The starting design was a minibinder of 86 residues that laid two helices against a mostly helical face of its target, a RadC family protein from Gammaproteobacteria.

Starting binder: SLDEYVKNMAKIIKELAEVIKQLEAIAKQYPPGSEEKRKLLKEIKILKFLFSKMAKETKRDARKLKNKKLGRETIAFLNELEKELQ

Target: MHKQITSDKSAEFNSERELLDKAYLLIQSRFKQGEGFTEPSMVKEFVQGSYQQCSTEVAGLLLLDSQHRLIDNVEFEEGEELAASMVYREVLKVNAAAVIVSYFSPSKELNHSDKEHELSTLKSALNLIDVSLLDCMLVTDEVVSLAERGLL

In silico complex, binder last:
């Protein structure tokens, strides 16, 4: 099961959590227009906000257009693997030109070497349909960009 | 277009200001010194920083508009929203 963050359509009284979620959706919407994601720090800000309310392991997929604007953000629950077939489905659904992958772990160290083969395979698979894997963000108490470290 | 971008961002920033005000109202309901109040006020501080950054960036774009009336109106509007949240 994957969780898609959508805007709250209710204009009624909202819980604290719903208001916080709405605030971050509004903040994130600035990435859906303008120049898009032009540097890693913008992506780090986005994923840190996206996982602020999470208490379990989450994998995430940022779906981007050819100008690297955010089309959609899809999250996958604990225990779901980010398989190439699932990524293909989401990419084709919105006609994305690029993706950024993220992994959040609230209590575990994320090991980039364990992800290296899977990400290389995913990158090759996406290239077959002319989609770029731009980066992978490992999110714990800090955010690490694998592209910045030359590991992608 | 840049005109549409600036208009859309002003609407988003207005809605964000309204959400922040609602969160402030919730924070007032918590007992002074409670952990719940402390955590929410910390979140509100982060949201206000991001709000201010978005408003500053949008005012910068508004200054670039060929439509000078829209630019001036947008800047004045965002300045007023910033005052409301201080």
């Amino acid at each position: 099961m994957h969780k898609q963050i959508t805007s709250d359509k209710s204009a009624e009284f909202n819980s604290e959590r719903e208001l916080l979620d709405k605030a971050y959706l509004l903040i994130q919407s600035r990435f859906k227009q303008g120049e898009g994601f032009t540097e890693p720090s913008m992506v780090k800000e986005f994923v840190q906000g996206s996982y602020q309310q999470c208490s379990t392991e989450v994998a995430g997929l940022l779906l981007l257009d050819s100008q690297h604007r955010l089309i959609d953000n899809v999250e996958f629950e604990e225990g779901e693997e980010l398989a190439a077939s699932m990524v293909y489905r989401e990419v084709l659904k919105v006609n994305a030109a690029a993706v950024i992958v993220s992994y959040f772990s609230p209590s575990k160290e994320l090991n980039h070497s364990d992800k290296e083969h899977e990400l290389s395979t995913l990158k090759s698979a996406l290239n077959l349909i002319d989609v770029s894997l731009l980066d992978c963000m490992l999110v714990t108490d800090e955010v690490v960009s694998l592209a910045e470290r030359g590991l992608l | 277009s840049l005109d549409e971008y600036v208009k859309n961002m002003a609407k988003i920033i207005k809605e964000l200001a309204e959400v922040i005000k609602q969160l402030e109202a919730i924070a007032k309901q918590y007992p002074p010194g409670s952990e719940e109040k402390r955590k929410l006020l910390k979140e509100i501080k982060i949201l206000k920083f991001l709000f201010s950054k978005m408003a500053k960036e949008t005012k910068r774009d508004a200054r670039k508009l060929k439509n000078k009336k829209l630019g001036r109106e947008t800047i004045a509007f965002l300045n007023e929203l910033e005052k409301e949240l201080q």

The binder's first helix ran along target L19, A23, L26 and R30, while its second covered target L20, Y24 and I27 and reached across to E45. Each candidate was made from the best design so far, called the template. All structures and outcomes here were computed from models of the interface, and none was measured.

L2M was predicted to make no difference to binding. Neither leucine nor methionine kept a steady contact with the target from this spot at the start of the first helix, and the template stayed as it was.

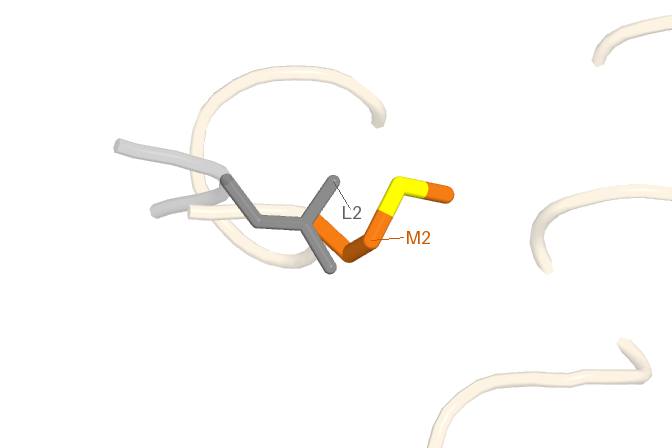
L2M, with no target residue near enough to draw; close-ups show old side chains in gray, new ones in orange and target residues in blue. Dashes in these pictures mark polar contacts in a single prediction; the text follows the consensus of the predictions, so the two can differ.

Once E15I/Q22I/L50Y was introduced, the design became a far weaker binder in the model. Binder E15 had rested on target L26, Q22 on target L19, and L50 on target I27 and E45. The candidate had no reliable pose, so there were no new contacts to compare, and the loss could not be assigned to any one substitution.

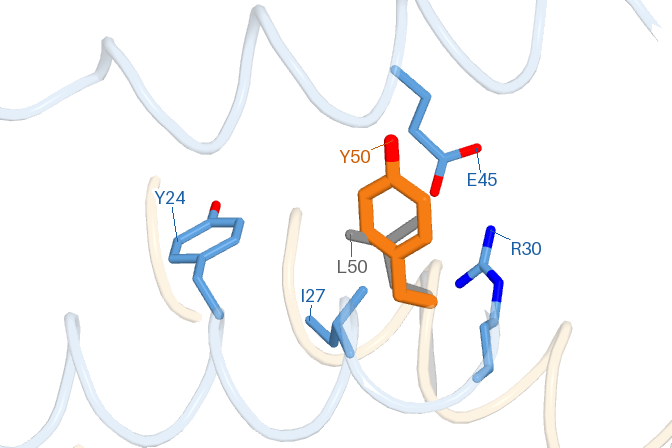
L50Y, laid onto the earlier pose, with target Y24, I27, R30 and E45.

According to the prediction, the L40V variant bound about as well as the template. Valine, though shorter than leucine, still reached target E16 from the second helix, which suggested that the extra length was dispensable.

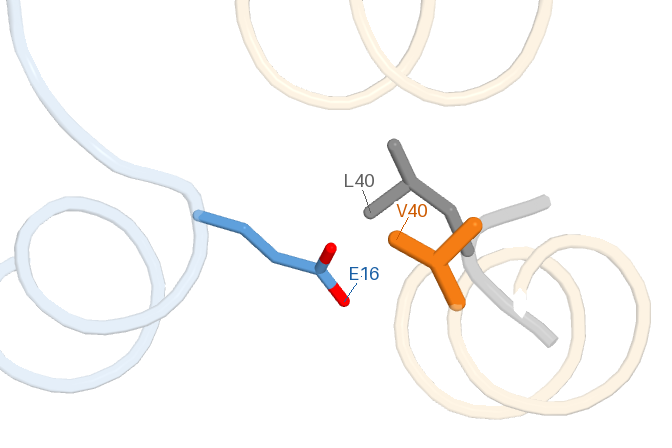
L40V beside target E16.

Y5F was expected to leave binding unchanged. Phenylalanine lay against the target's loop at Q33 and G34 just as tyrosine had, so the hydroxyl group seemed to add little.

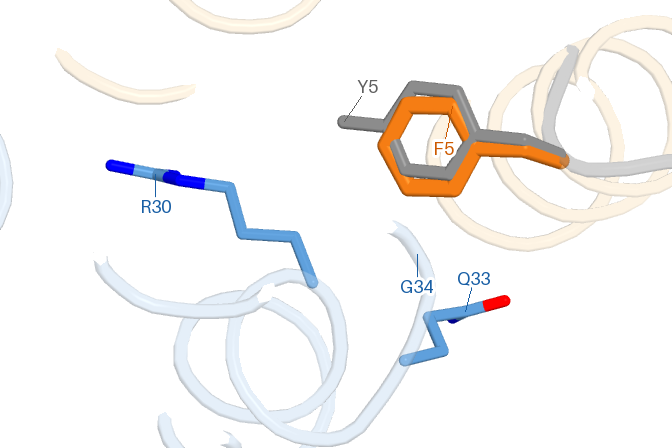
Y5F, with the old binder laid onto the new pose, near target R30, Q33 and G34.

With E15V/I26Y/I46A in place, predicted binding was much weaker. In the template, binder E15 met target L26, I26 met target E16, and I46 only grazed target Y24. The model could not place the candidate with confidence. A bulky tyrosine or a shortened side chain at 15 or 46 might have been responsible, but the contacts could not say which.

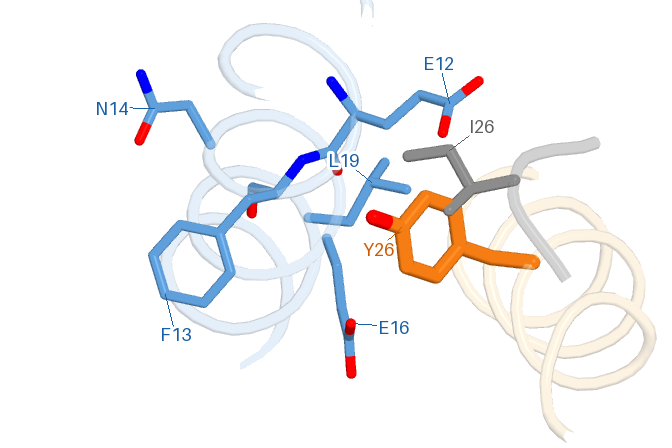
I26Y among target E12, F13, N14, E16 and L19.

The N8K/L23I/E43D variant was predicted to bind much like the template. Binder position 8 only brushed target Q33 either way. Isoleucine at 23 gave up target E16 but kept the hydrophobic pair L19 and L20, and binder L40 now touched L20 as well. Aspartate at 43 stayed on target L20 and hydrogen-bonded to Q52, where glutamate had bonded to Y24. The gains and losses appeared to balance.

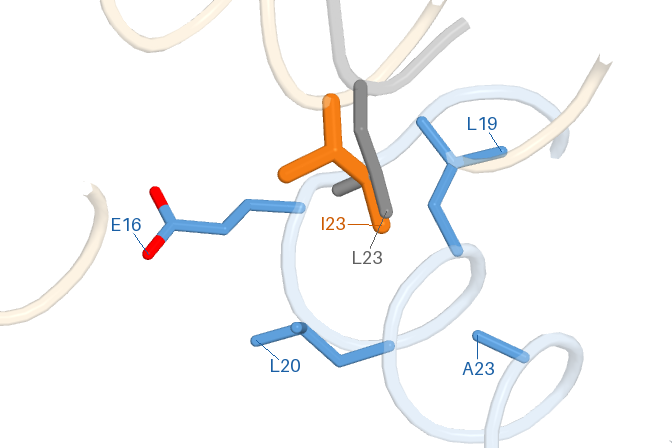
L23I with target E16, L19, L20 and A23.

K53M was predicted to improve binding. The lysine, on the second helix, had formed a salt bridge with target E45, whereas methionine settled against target M42. Binder F49 also came to rest on target E45, and binder E43 on target Q52. An exposed salt bridge competes with water and can be worth little, so covering a nonpolar side chain was plausibly the better use of this position. The candidate became the new template.

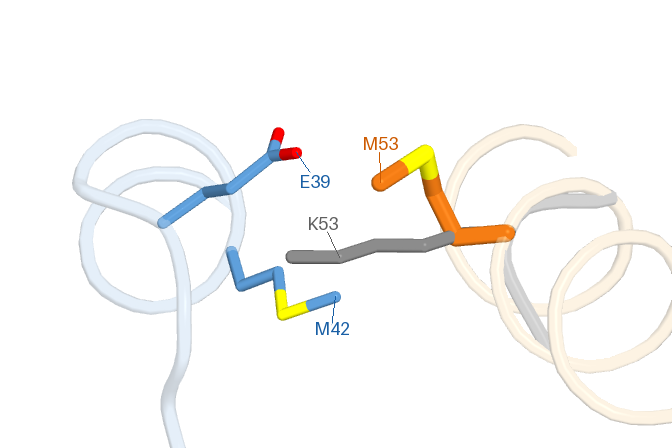
K53M, with the old binder laid onto the new pose, near target E39 and M42.

After V19F/L40N/E43Y, the model gave a far weaker binder. Binder V19 had fitted among target L19, K22 and A23, L40 had touched E16, and E43 had lain against L20, Y24 and Q52 with a hydrogen bond to Y24. No dependable pose emerged. A ring in valine's small space may have crowded the helices apart, though the other substitutions could also have contributed.

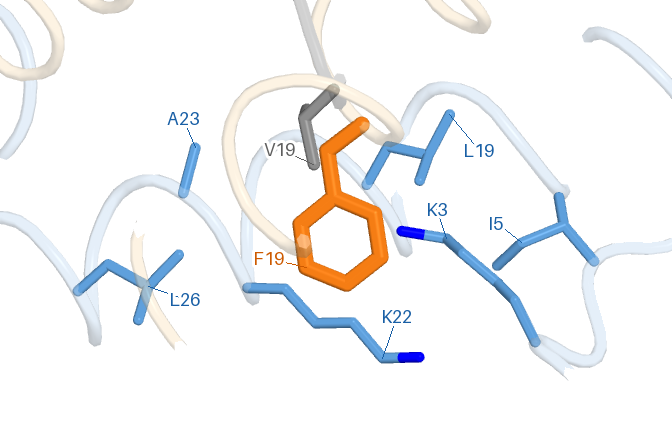
V19F with target K3, I5, L19, K22, A23 and L26.

By the prediction, the L23M variant bound no differently from the template. Methionine covered target L19 and L20 as leucine had, and elsewhere binder E57 gained contact with target M42. Like isoleucine before it, another medium-sized hydrophobic side chain seemed to serve here.

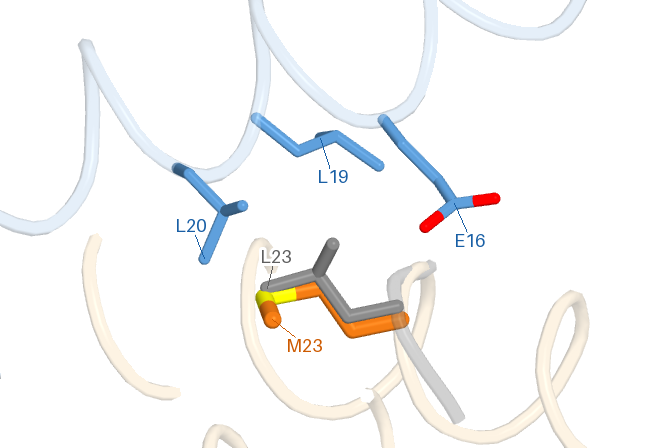
L23M next to target E16, L19 and L20.

Q29K/E43I/M53L had little net effect on predicted binding. Binder position 29 lost a faint touch on target E12. Isoleucine at 43 kept target L20 and Q52 but lost Y24 and its hydrogen bond, while leucine at 53 took over methionine's contact with target M42. That hydrogen bond therefore looked expendable, at least in this combination.

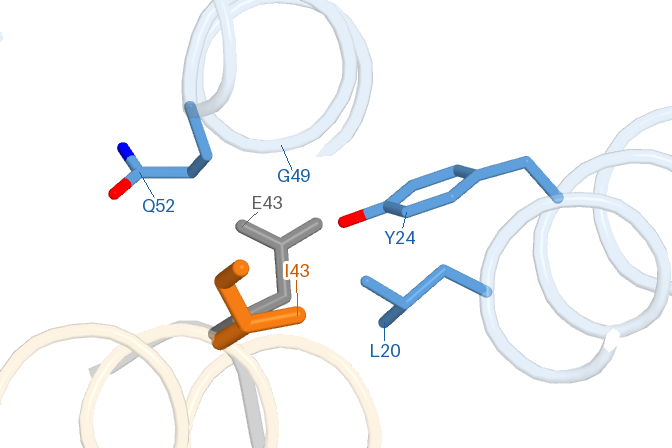
E43I with target L20, Y24, G49 and Q52.

Once Y5W/Y30A/E57A was introduced, the design became a weaker binder in the prediction. Tryptophan at 5 still lay on target Q33 and G34. The alanines, however, removed the hydrogen bond from binder Y30, in the loop between the helices, to target E16, and the salt bridge from binder E57 to target R30. Those polar losses were the likeliest explanation, although neither was tested alone.

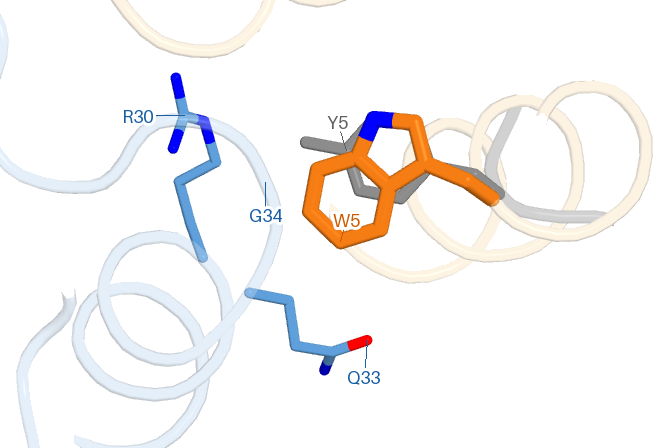
Y5W near target R30, Q33 and G34.

The model had the V19Y/L40D/E43R variant binding far worse than the template, with no trustworthy pose. Again a ring replaced the valine that sat among target L19, K22 and A23. Aspartate at 40 put a negative charge where leucine had touched target E16, and arginine at 43 reversed the charge beside target L20, Y24 and Q52. Crowding and repulsion were both plausible, but could not be separated.

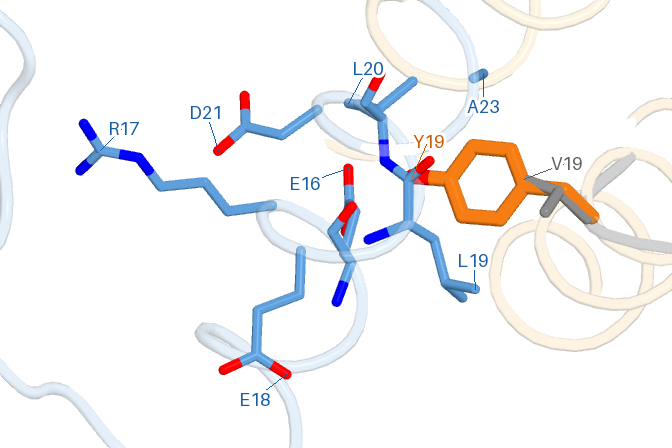
V19Y, laid onto the earlier pose, with target E16, R17, E18, L19, L20, D21 and A23.

E15N/L23D/K42Q was expected to impair binding severely. Binder E15 had leaned on target L26, L23 had covered target L19 and L20, and K42 had hydrogen-bonded to the backbone of target D141. The model found no convincing arrangement for the candidate. A charge facing those leucines was a natural suspect, though it did not arrive alone.

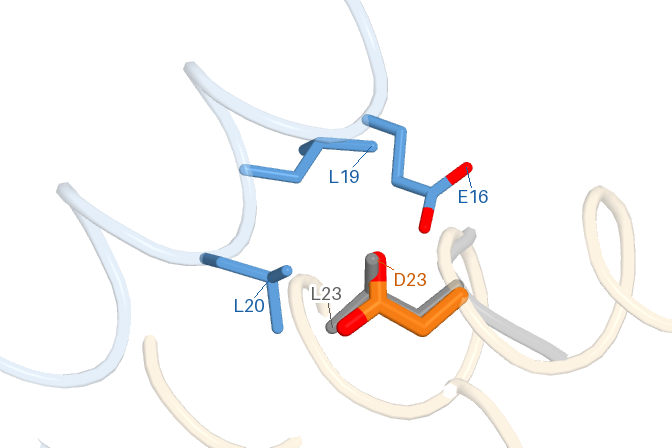
L23D, laid onto the earlier pose, near target E16, L19 and L20.

With L23E, the design became a far weaker binder in the model, and its pose was uncertain. Here a single substitution was enough. Glutamate would have had to shed water to take leucine's place on target L19 and L20, close to the similarly charged target E16. Since isoleucine and methionine had been tolerated, the position appeared to need a hydrophobic side chain more than one exact shape.

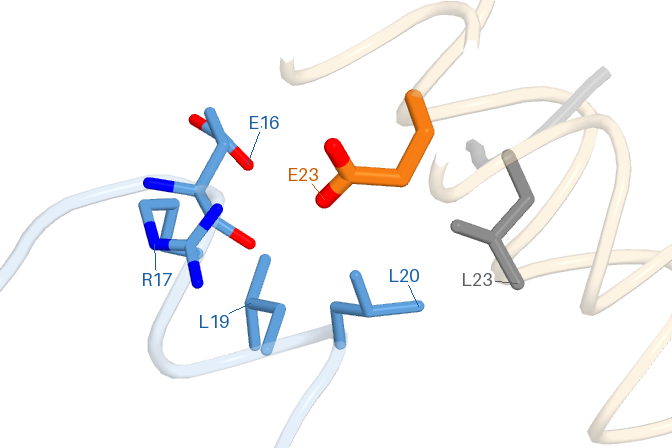
L23E with target E16, R17, L19 and L20.

According to the prediction, the V19T/F49K/L50F variant bound better than the template. Threonine, similar in size to valine, kept target L19 and A23 but let go of K22. Binder position 49 traded phenylalanine's contact with target S41 and E45 for a salt bridge from lysine to E45. Phenylalanine at 50 kept leucine's partners, target I27 and E45, and reached the aromatic F31 and F46 too. Binder L23 also regained target E16.

Fuller hydrophobic packing and a new charge pair could both have helped, but no variant isolated either. All three substitutions were carried forward in the new template.

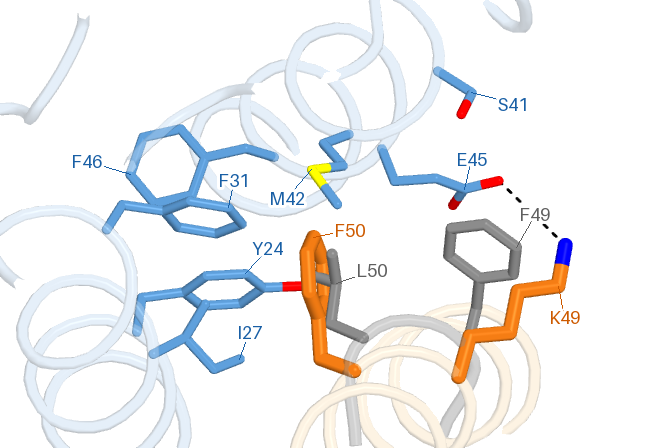
L50F and F49K with target Y24, I27, F31, S41, M42, E45 and F46.

F50Y was predicted to weaken binding a great deal. Tyrosine kept target I27 and touched G49, but lost F31, E45 and F46. Nearby, binder I46 came away from target Q48 and G49, and binder E43 from G49. The only chemical difference was a hydroxyl, which suggested that the pocket lacked room or a polar partner for it. The earlier candidate with tyrosine here had also fared badly, though it carried other changes.

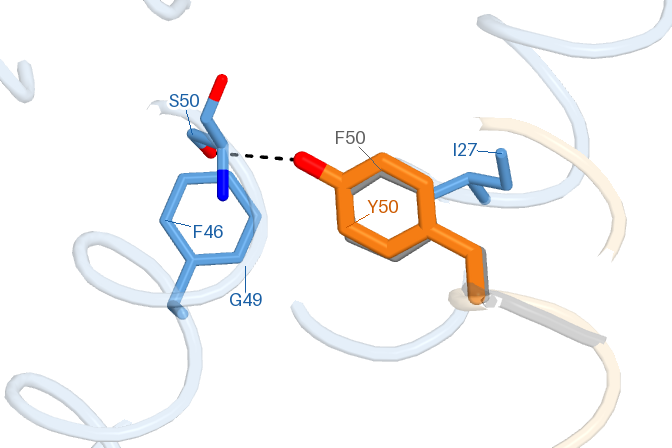
F50Y, with the old binder laid onto the new pose, beside target I27, F46, G49 and S50.

Once M9L was introduced, the design was computed to bind neither more tightly nor more weakly. Leucine kept methionine's contact with target R30 and added Q33, while binder E43 lost target G49 and binder M54 lost target I27. These small shifts seemed to cancel, and the template was kept.

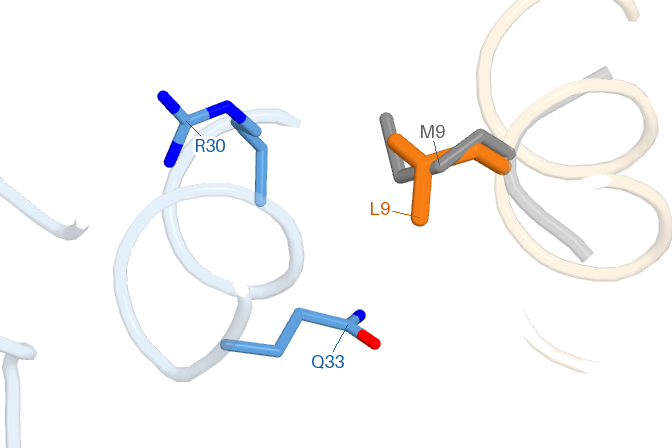
M9L against target R30 and Q33.

The L16A/L23S/E43L variant was predicted to bind far worse than the template. Alanine at 16 left target A23 and I27 and merely grazed L26. Serine at 23 lost target E16 and L20 and hardly reached L19. Leucine at 43 held only target L20, giving up Y24, G49 and Q52.

The changes spread: binder I26 lost target E16, M54 lost target I27, and L47 shifted from target Y24 to I27. Shrinking both leucines on the first helix likely hollowed out the hydrophobic center, though the share of each substitution was unknown.

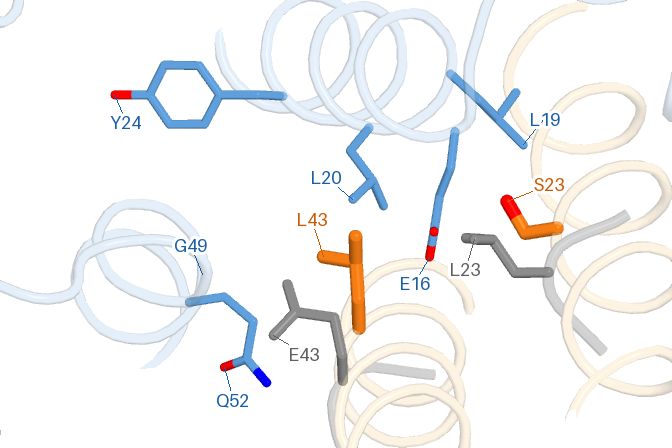
E43L and L23S with target E16, L19, L20, Y24, G49 and Q52.

N8D/P31K/A55V made no real difference to modelled binding. Binder position 8 lost its slight touch on target Q33, and positions 31 and 55 had no lasting target contact before or after. Binder M54 slipped off target I27, at no evident cost.

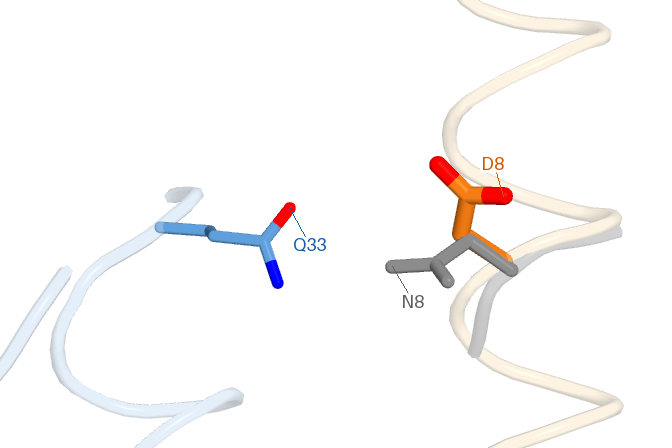
N8D near target Q33.

The best design overall was thus V19T/F49K/L50F/K53M. It was predicted to bind far better than the starting design, with a confidently modelled interface.

Final binder: SLDEYVKNMAKIIKELAETIKQLEAIAKQYPPGSEEKRKLLKEIKILKKFFSMMAKETKRDARKLKNKKLGRETIAFLNELEKELQ

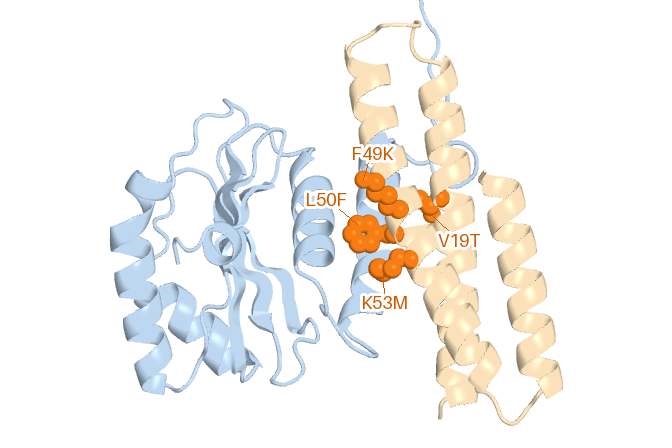
The whole final complex, with the target in pale blue, the binder in pale orange and the side chains that differ from the start as orange spheres.

For this target, the predictions favored a continuous hydrophobic strip: binder L16 and L47 over target A23, I27 and Y24, and a medium-sized nonpolar side chain at binder 23 on target L19 and L20. They favored extending that strip with phenylalanine at binder 50, reaching target F31 and F46, and methionine or perhaps leucine at 53 on target M42. Binder 19 did best with a small side chain such as valine or threonine.

Around the strip, the favored design paired binder K49 with target E45, E57 with target R30, and Y30 with target E16, although none of these pairs was tested alone. Binder positions 2, 5, 8 and 9 accepted substitutions, and 43 tolerated aspartate or isoleucine in combination with others. The clearest things to avoid were a negative charge at binder 23 and tyrosine at 50. On the less certain evidence of combined substitutions, the predictions also argued against rings at 19, very small side chains at 16 and 23, and stripping away the polar contacts at 30 and 57 together.